Side-chain replacements in an antibody Fv against a bacterial cupin protein

The target is a bacterial (S)-ureidoglycine aminohydrolase cupin domain-containing protein, or possibly one domain of it: MTAPAYSTSVDSDAYEPFEAGVVNWLRQDDDVAAGIWVCRPEEQPGIHEAEFEKNETIYIIEGRVRVEIVGGETYELGPGDSAAFVKGTVGRWKVLEAVKEFFVYS

The starting Fv has these variable domains: VH: QVQLVQSGAEVKKPGSSVKVSCKASGGSSSSGTYIWVRQAPGQGLEWMGRISLMFGITNYAQKFQGRVTITADKSTTTAYMELSSLRSEDTAVYYCARYGNFFKPYESLDWGQGTLVTVSS VL: DIQMTQSPSTLSASVGDRVTITCRASQSVKNGLAWYQQKPGKAPKLLIYKASNLASGVPSRFSGSGSGTEFTLTISSLQPDDFATYYCQQSKTYVYTFGQGTKLEIK

Modelled complex:
């Protein structure tokens, strides 16, 4: 019996097209989806408002995003910053500088 | 489960345009990538383009660049494909399909029933 | 655009045979390769995604292998329902190119 193990790298060429930008998936199962998202501002033009269907935890590896929480504060996240959004949060997102983001949906 | 219903068959003259719709119904989703694929009689599948429903971002096959416009209406979960400057070789069945799982794209794909477009002189 | 080339164009086989269809990409698509089955008058059906993963509800006699530029679809024991045309499609880039198809006919 082998316990599952997962690994990936920002430098992997396993990225595939996503709704906007590309994703290098670390894990995609029913409970958890995780990976590295890469997106340039022109690949997600304008501001995107979305309600989270799952909890999302992120860490910004490179670049910069702005997140306006509906009914709350605005955050600008750059390299080294982490954030977590509980299921049901509605955010307005804008990619400010080409981003590499590690994310976990849980 | 999502069902994709396309608009009905059309007969067009060369030089005109056609706009085919693709409406998602049943198990609803406000996200997903729609693709358009055509198949001329007796020929293989030919990918035309895609649109991200949530973001409105499009990409087109080089062959159709400049003649195809793909749009979407997020509020009605409907994608549209418009092909202009029609020629007889554009006679084909036009399919839409949808990758609807945001967390597991490419693992499943729902197809519309196809729309026959006939271009005759 | 990445070009996808299938071989053979037509394949004749009998029920119970093991058949193999190949697909070659003009440049590496890593594992971003899907296989589809299509019967006359019907929309295509997804069989294999990401080179080797069986789509839901697809019989286990179908399998996919390969990575990079060369990929294989195998049917281990051909059934009557398997006579159809098969297509590969790459999904590594935003332009999801299809191969030209392989028609599998009854011998």
């Amino acid at each position: 019996m082998t316990a599952p193990a997962y690994s990936t790298s920002v430098d992997s060429d396993a990225y595939e097209p996503f709704e906007a930008g590309v994703v290098n998936w670390l894990r995609q199962d029913d409970d958890v989806a995780a990976g590295i998202w890469v997106c340039r501002p022109e690949e997600q033009p304008g501001i995107h408002e979305a309600e989270f269907e799952k909890n999302e935890t992120i860490y910004i590896i490179e670049g910069r995003v702005r997140v306006e929480i509906v009914g709350g504060e605005t955050y600008e996240l750059g390299p080294g910053d982490s954030a977590a959004f509980v299921k049901g949060t509605v955010g307005r997102w804008k990619v400010l500088e080409a981003v590499k983001e590690f994310f976990v949906y849980s | 489960q999502v069902q994709l219903v396309q608009s009905g068959a059309e007969v067009k003259k060369p030089g005109s345009s056609v706009k085919v719709s693709c409406k998602a119904s049943g198990g609803s989703s406000s996200s997903g990538t729609y693709i358009w694929v055509r198949q001329a009689p007796g020929q293989g599948l030919e990918w035309m383009g895609r649109i991200s429903l949530m973001f409105g971002i499009t990409n087109y096959a080089q062959k159709f660049q400049g003649r195809v416009t793909i749009t979407a209406d997020k509020s009605t979960t409907t994608a549209y494909m418009e092909l202009s400057s029609l020629r007889s070789e554009d006679t084909a069945v036009y399919y839409c399909a949808r990758y609807g799982n945001f967390f597991k794209p490419y693992e499943s794909l729902d197809w519309g029933q196809g729309t026959l477009v006939t271009v005759s002189s | 655009d990445i070009q996808m080339t299938q071989s053979p164009s037509t394949l004749s086989a009998s029920v119970g045979d093991r058949v193999t269809i190949t697909c070659r990409a003009s440049q590496s698509v890593k594992n971003g390769l899907a296989w589809y089955q299509q019967k006359p008058g019907k929309a295509p059906k997804l069989l294999i995604y990401k080179a080797s993963n069986l789509a839901s509800g697809v019989p286990s006699r179908f399998s996919g292998s390969g990575s990079g530029t060369e990929f294989t679809l195998t049917i281990s024991s051909l059934q009557p329902d398997d006579f159809a045309t098969y297509y590969c499609q790459q999904s590594k880039t935003y332009v999801y190119t299809f191969g030209q198809g392989t028609k599998l006919e009854i011998k």

Binder residues carry H: or L: for the heavy or light chain, and target residues have no prefix. Numbering is sequential along each chain. All structures and outcomes here are computed rather than measured, so real binding may differ.

The site is rich in acidic residues. It centres on the target loop from D13 to G21 and takes in W25, Q28 to D30, A33, E43 to H48, E53, K54 and Y105. Each mutant is compared with the parent, meaning the best design so far.

1. Could H:M54I boost the binder's affinity for the target? No, predicted binding stays about level. The CDR-H2 methionine only grazes E19 and H48, and isoleucine grazes H48 alone. Such a peripheral side chain probably has little to lose. The parent is kept.

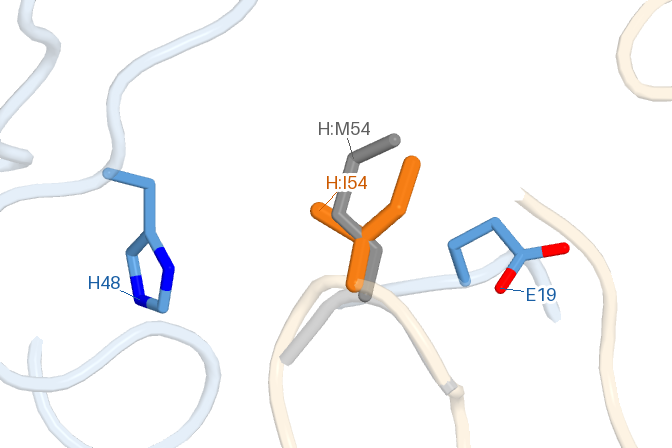
H:M54I near E19 and H48, with the old side chain gray, the new one orange and target residues blue. The close-ups each come from a single predicted structure, whose polar contacts are dashed; the discussion ignores those that don't recur across predictions.

2. Could L:Y94T cost the binder some of its grip? Yes, the predicted grip loosens drastically. The CDR-L3 tyrosine rests against P17 and hydrogen-bonds to the G21 backbone, while the mutant cannot be placed reliably on the target. Threonine keeps a hydroxyl but presumably lacks the reach and ring surface needed here.

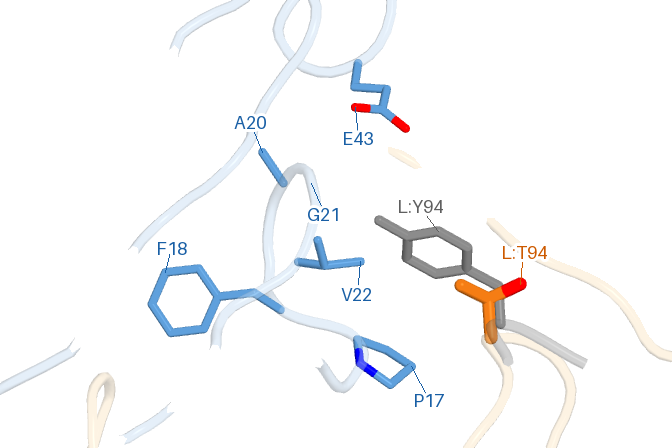
L:Y94T with P17, F18 and G21.

3. Is the mutant with H:S31K and H:F103Y going to bind worse? No, it is predicted to bind better and becomes the parent. In CDR-H1, lysine lies against E53, where serine had no stable contact. In CDR-H3, tyrosine keeps phenylalanine's backbone bond to Q28 and its packing on A33, K54 and Y105, but not on E53. A hydrogen bond to E19 also passes from H:G32 to H:T33. Positive charge plausibly suits this acidic edge, though neither replacement can be credited alone.

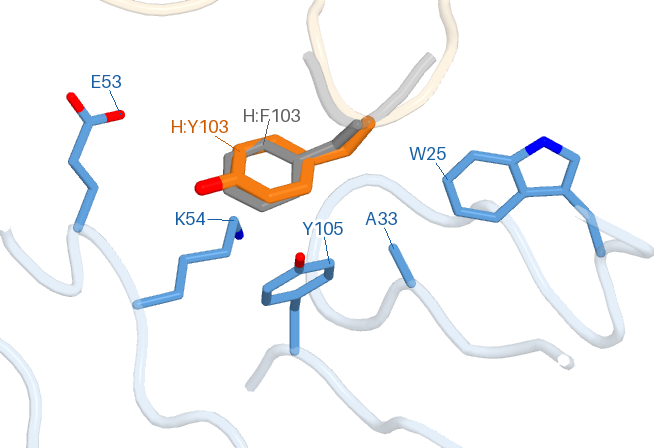
H:F103Y with A33, E53, K54 and Y105.

4. Do H:T33S and H:F55W make the binder stickier? No, less sticky, by prediction. In CDR-H1, serine retains a hydrogen bond to E19 but loses the one made by threonine's backbone. In CDR-H2, tryptophan covers E19, A20, Q44 and H48 just as phenylalanine does, so the larger ring finds no new partner. H:K74 also releases the E49 backbone. Neither replacement is kept.

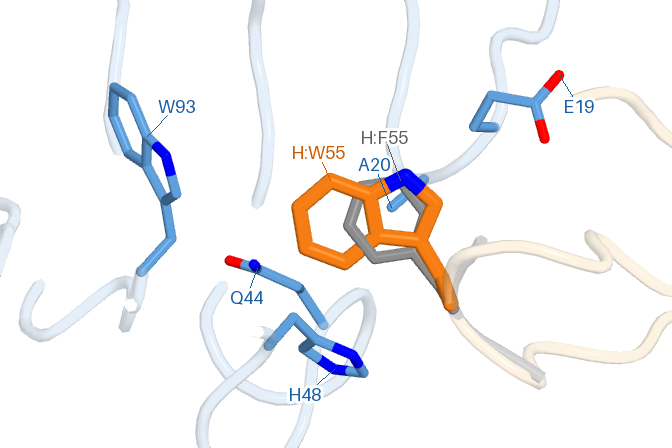
H:F55W with E19, A20, Q44 and H48.

5. Would H:S52G with H:P105L make a stronger or a weaker candidate? Much weaker, the prediction suggests. Glycine gives up the CDR-H2 serine's hydrogen bond and packing with E19. Leucine leaves the CDR-H3 proline's seat on W25 and merely brushes P17. H:T33 loses its E19 bonds too, although the H:M54 backbone gains one. Both replacements may make their loops floppier, and either could be responsible.

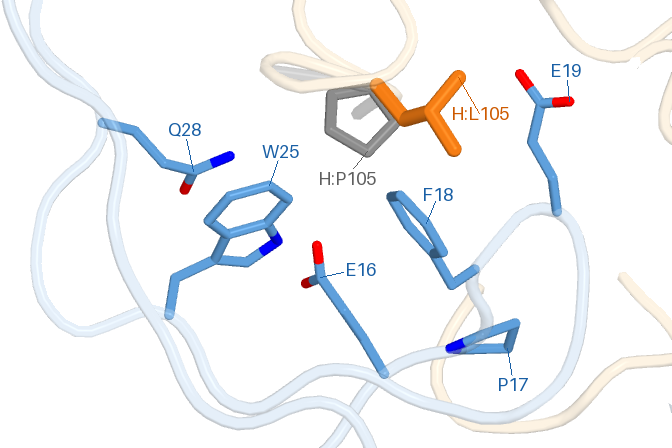
H:P105L with P17 and W25.

6. Do H:F102D and H:Y103G hurt or help? They hurt predicted binding severely, leaving no trustworthy bound arrangement. In the parent, these CDR-H3 rings together cover F18, E19, A33, K54 and Y105. The pair strips away that nonpolar surface and may also put a negative charge close to E19.

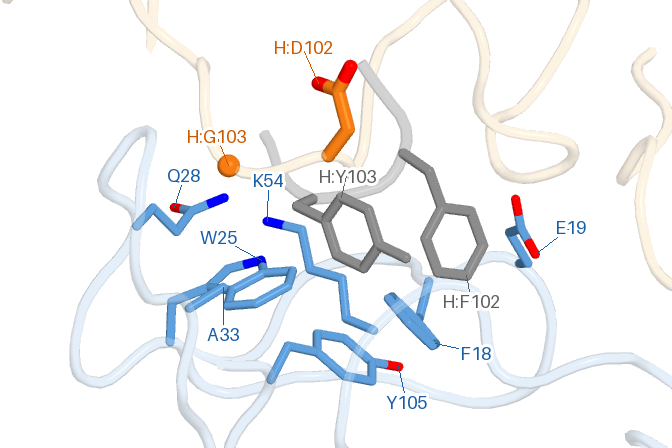
H:F102D and H:Y103G with F18, E19, A33, K54 and Y105.

7. Could H:S52H boost affinity? No, predicted binding falls sharply. Serine sits against E19 and hydrogen-bonds to it, whereas the histidine mutant has no dependable docked position. Histidine can form hydrogen bonds too, so the likelier problem is too much bulk in a tight space.

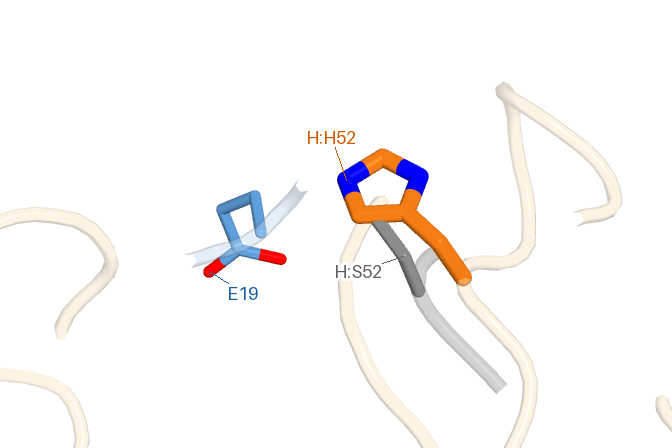
H:S52H beside E19.

8. Could H:L53G with H:Y103M cost some grip? Yes, the modelled grip loosens. The CDR-H2 leucine hardly meets E19, while the backbones of the new glycine and H:M54 both bond to it. Methionine preserves tyrosine's contacts and adds V32. However, H:F102 comes away from F18 and E19, a loss that may outweigh those gains.

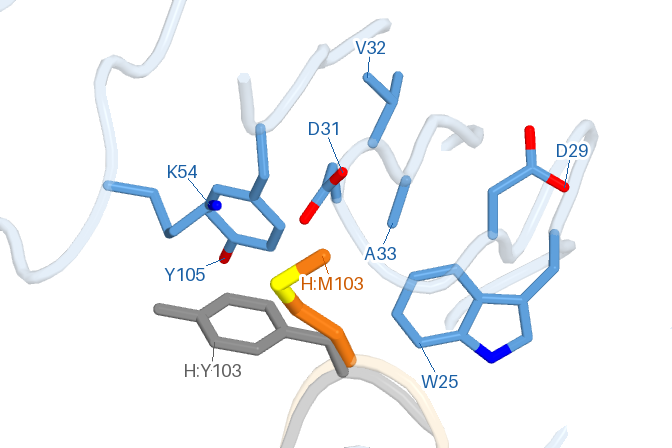
H:Y103M with V32, A33, K54 and Y105.

9. Is the mutant with H:F55E and L:Y94I going to bind worse? Yes, far worse, as computed. Glutamate keeps phenylalanine's neighbours and bonds to Q44, but brings negative charge beside E19. Isoleucine still touches P17 yet cannot supply tyrosine's hydrogen bonds to the F18 and G21 backbones. H:T33 also loses its backbone bond to E19. The result echoes L:Y94T, though both replacements may contribute.

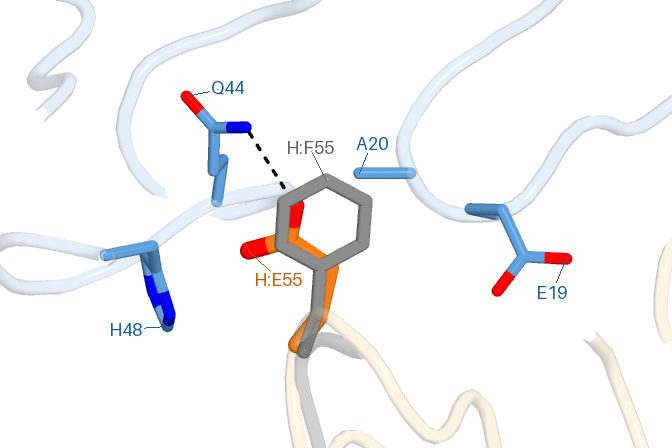
H:F55E with E19, A20, Q44 and H48.

10. Does H:S30G make the binder stickier? No, it is expected to be about equally sticky, and the parent stays. The CDR-H1 serine only skims E53, and glycine makes no lasting contact. Hydrogen bonds from H:S29 to E53 and from H:K74 to E49 disappear, suggesting that these outlying links matter little.

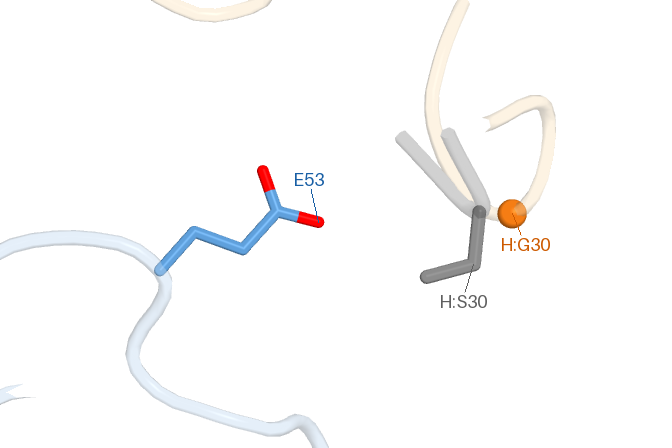
H:S30G near E53.

11. Would H:F55D make a stronger or a weaker candidate? Weaker, going by the prediction. Aspartate holds A20 and Q44 but loses phenylalanine's packing on E19 and H48. H:G32 and H:M54 pick up contacts with E19, while H:R50 loses its bond there and H:S29 and H:K31 leave E53. A short acid seems a poor substitute for a ring on this acidic surface.

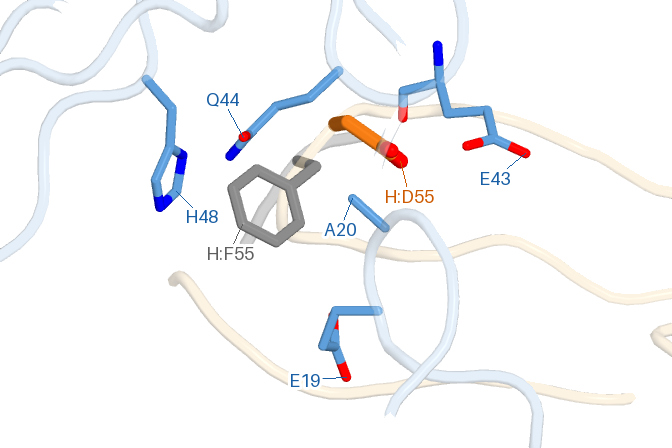
H:F55D with E19, A20, Q44 and H48.

12. Do H:S29G and H:F55R hurt or help? They hurt predicted binding. Glycine removes the CDR-H1 serine's bond to E53. Arginine keeps phenylalanine's packing and adds a salt bridge to E19 and hydrogen bonds to Q44 and H48. Yet H:T33 loses E19, which bonds to H:G32 instead, and H:R50 loses the F18 backbone. The attractive new contacts may come at the expense of established ones.

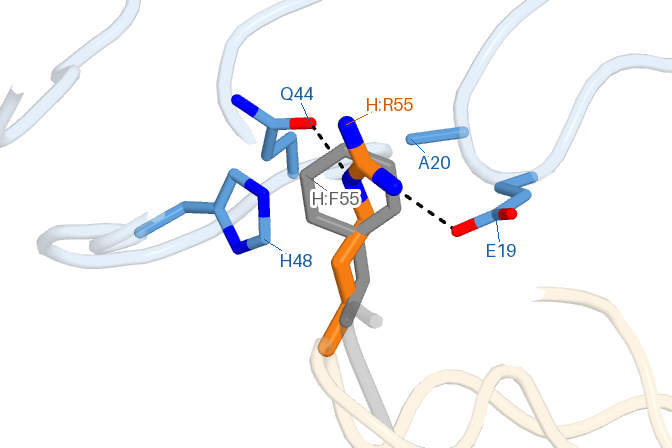
H:F55R with E19, Q44 and H48.

13. Could H:K31R with L:K50N boost affinity? No, the pair is predicted to reduce it. Arginine adds to lysine's packing a salt bridge with E53 and a bond to the E51 backbone. In CDR-L2, however, asparagine forfeits lysine's salt bridge with E16 and hydrogen bond to Q28. H:T33 again yields E19 to H:G32. These central losses plausibly outweigh a gain at the edge.

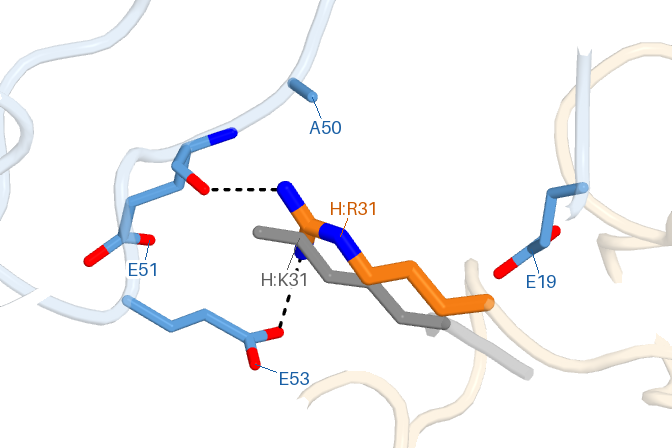
H:K31R with E51 and E53.

14. Could H:R50F with H:Y106L cost some grip? Yes, the predicted grip loosens greatly, and no credible complex emerges. The CDR-H2 arginine bonds to the F18 and E19 backbones, and the CDR-H3 tyrosine lies on E16 and bonds to the P17 backbone. Neither new side chain can donate a hydrogen bond, which probably leaves this loop poorly anchored.

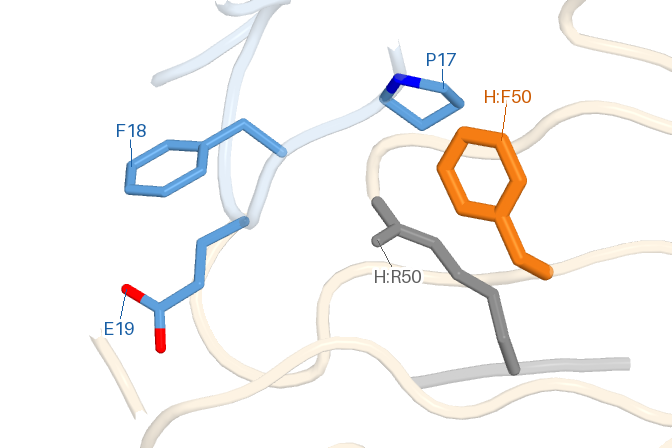
H:R50F with P17, F18 and E19.

15. Is H:G32T going to bind worse? No, about equally in the prediction, so the parent stays. Glycine and threonine both have only a glancing contact with E19, and H:K31 slips off E53. This CDR-H1 position seems to accept a small side chain without profiting from it.

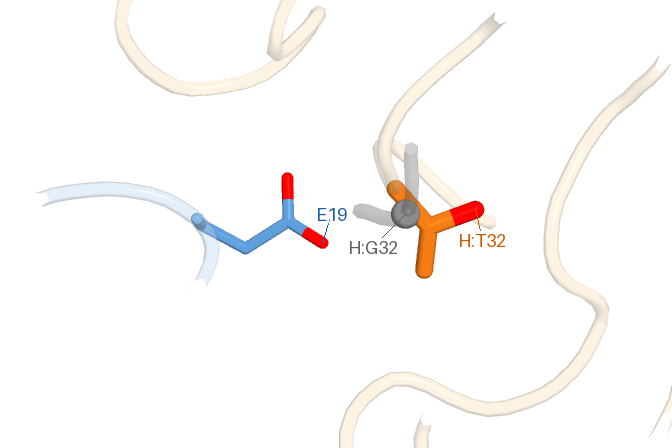
H:G32T near E19.

16. Does L:G32N make the binder stickier? Yes, it is predicted to be stickier and becomes the parent. The CDR-L1 glycine has no persistent contact, while asparagine hydrogen-bonds to E16. Giving that carboxylate another partner likely explains the gain, which comes despite lost bonds from H:S29 to E53, H:K74 to E49 and L:K50 to Q28.

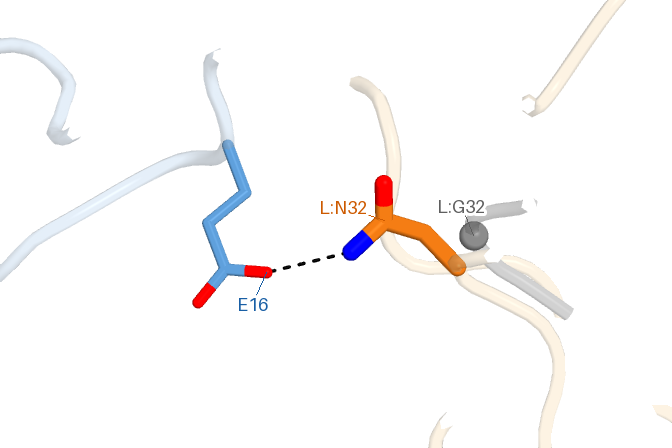
L:G32N beside E16.

17. Would H:T33S alone make a stronger or a weaker candidate? Weaker, the modelling suggests, so threonine stays. Both residues hydrogen-bond to E19, and the mutant even gains bonds from H:S29 to E53 and L:Y94 to F18. The contacts do not explain the drop. Threonine's methyl group may help hold the hydroxyl in position.

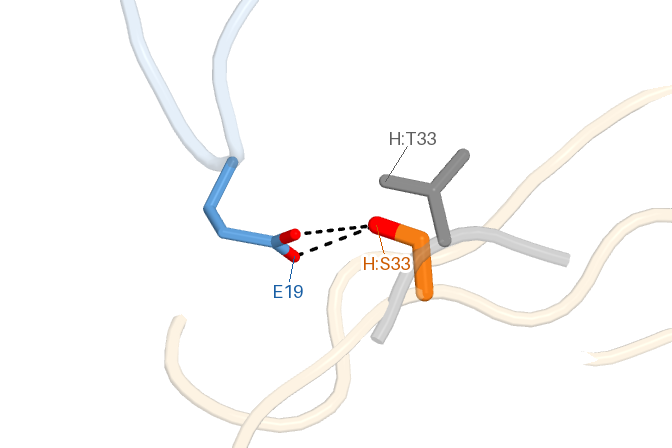
H:T33S beside E19.

18. Do H:S52P and H:F102I hurt or help? They help predicted binding and are both kept. Proline gives up serine's hydrogen bonds to E19 but still nestles against it. Isoleucine holds F18 and E19 while losing phenylalanine's contact with Y105, and H:Y103 leaves A33. New bonds join H:K31 to the E51 backbone, the H:G32 backbone to E19 and the H:M54 backbone to H48. Compact, rigid proline may shape CDR-H2 favorably, but the two effects cannot be separated.

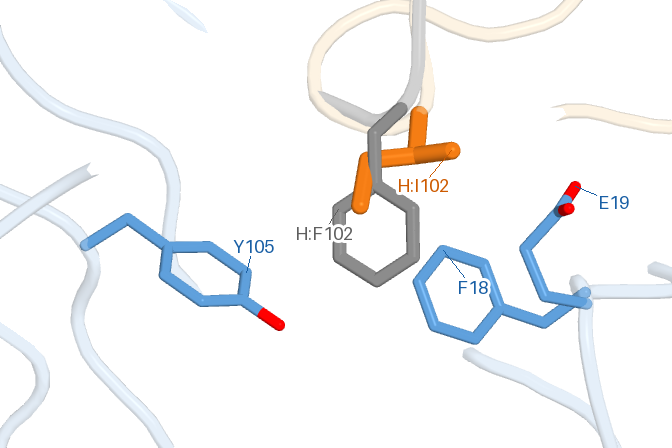
H:F102I with F18, E19 and Y105.

This last mutant is the best overall, with a confidently modelled interface and far better predicted binding than the start. It carries H:S31K, H:S52P, H:F102I, H:F103Y and L:G32N: VH: QVQLVQSGAEVKKPGSSVKVSCKASGGSSSKGTYIWVRQAPGQGLEWMGRIPLMFGITNYAQKFQGRVTITADKSTTTAYMELSSLRSEDTAVYYCARYGNIYKPYESLDWGQGTLVTVSS VL: DIQMTQSPSTLSASVGDRVTITCRASQSVKNNLAWYQQKPGKAPKLLIYKASNLASGVPSRFSGSGSGTEFTLTISSLQPDDFATYYCQQSKTYVYTFGQGTKLEIK

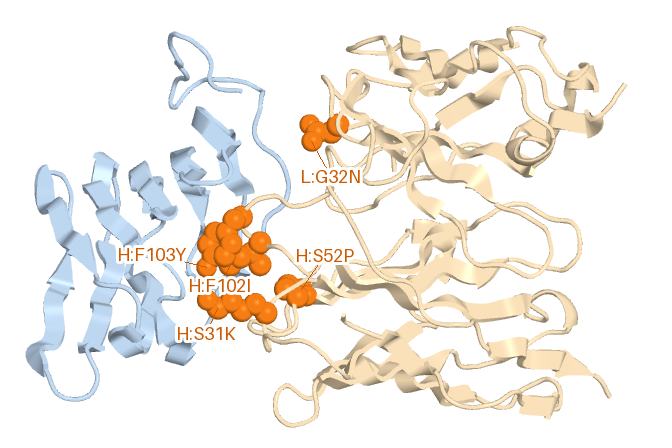
The whole final complex, with the target pale blue, the binder pale orange and side chains that differ from the start as orange spheres.

What does this target want from a binder? The predictions favor a close fit around the loop from E16 to G21. Its acids and exposed backbone suit hydrogen-bond donors: L:N32 and L:K50 at E16, H:T33 at E19, and H:R50, H:Y106 and L:Y94 along the main chain. Around E19, they favor a compact residue such as proline at H:52, phenylalanine at H:55 and a sizeable nonpolar side chain at H:102.

Beyond that loop, the favored design sets H:P105 on W25 and H:Y103 against K54 and Y105, with lysines at H:31, H:104 and L:30 facing E53, D30 and D13. Positions H:30, H:32 and H:54 tolerate the modest changes tried.

The clearest predicted penalties come from crowding H:52, swapping L:Y94 for threonine, putting an acid at H:55 and trimming H:T33 to serine. Evidence from paired replacements also argues against stripping the nonpolar tip of CDR-H3, removing donors to the central loop, or adding salt bridges at the cost of the existing hold on E16 and E19.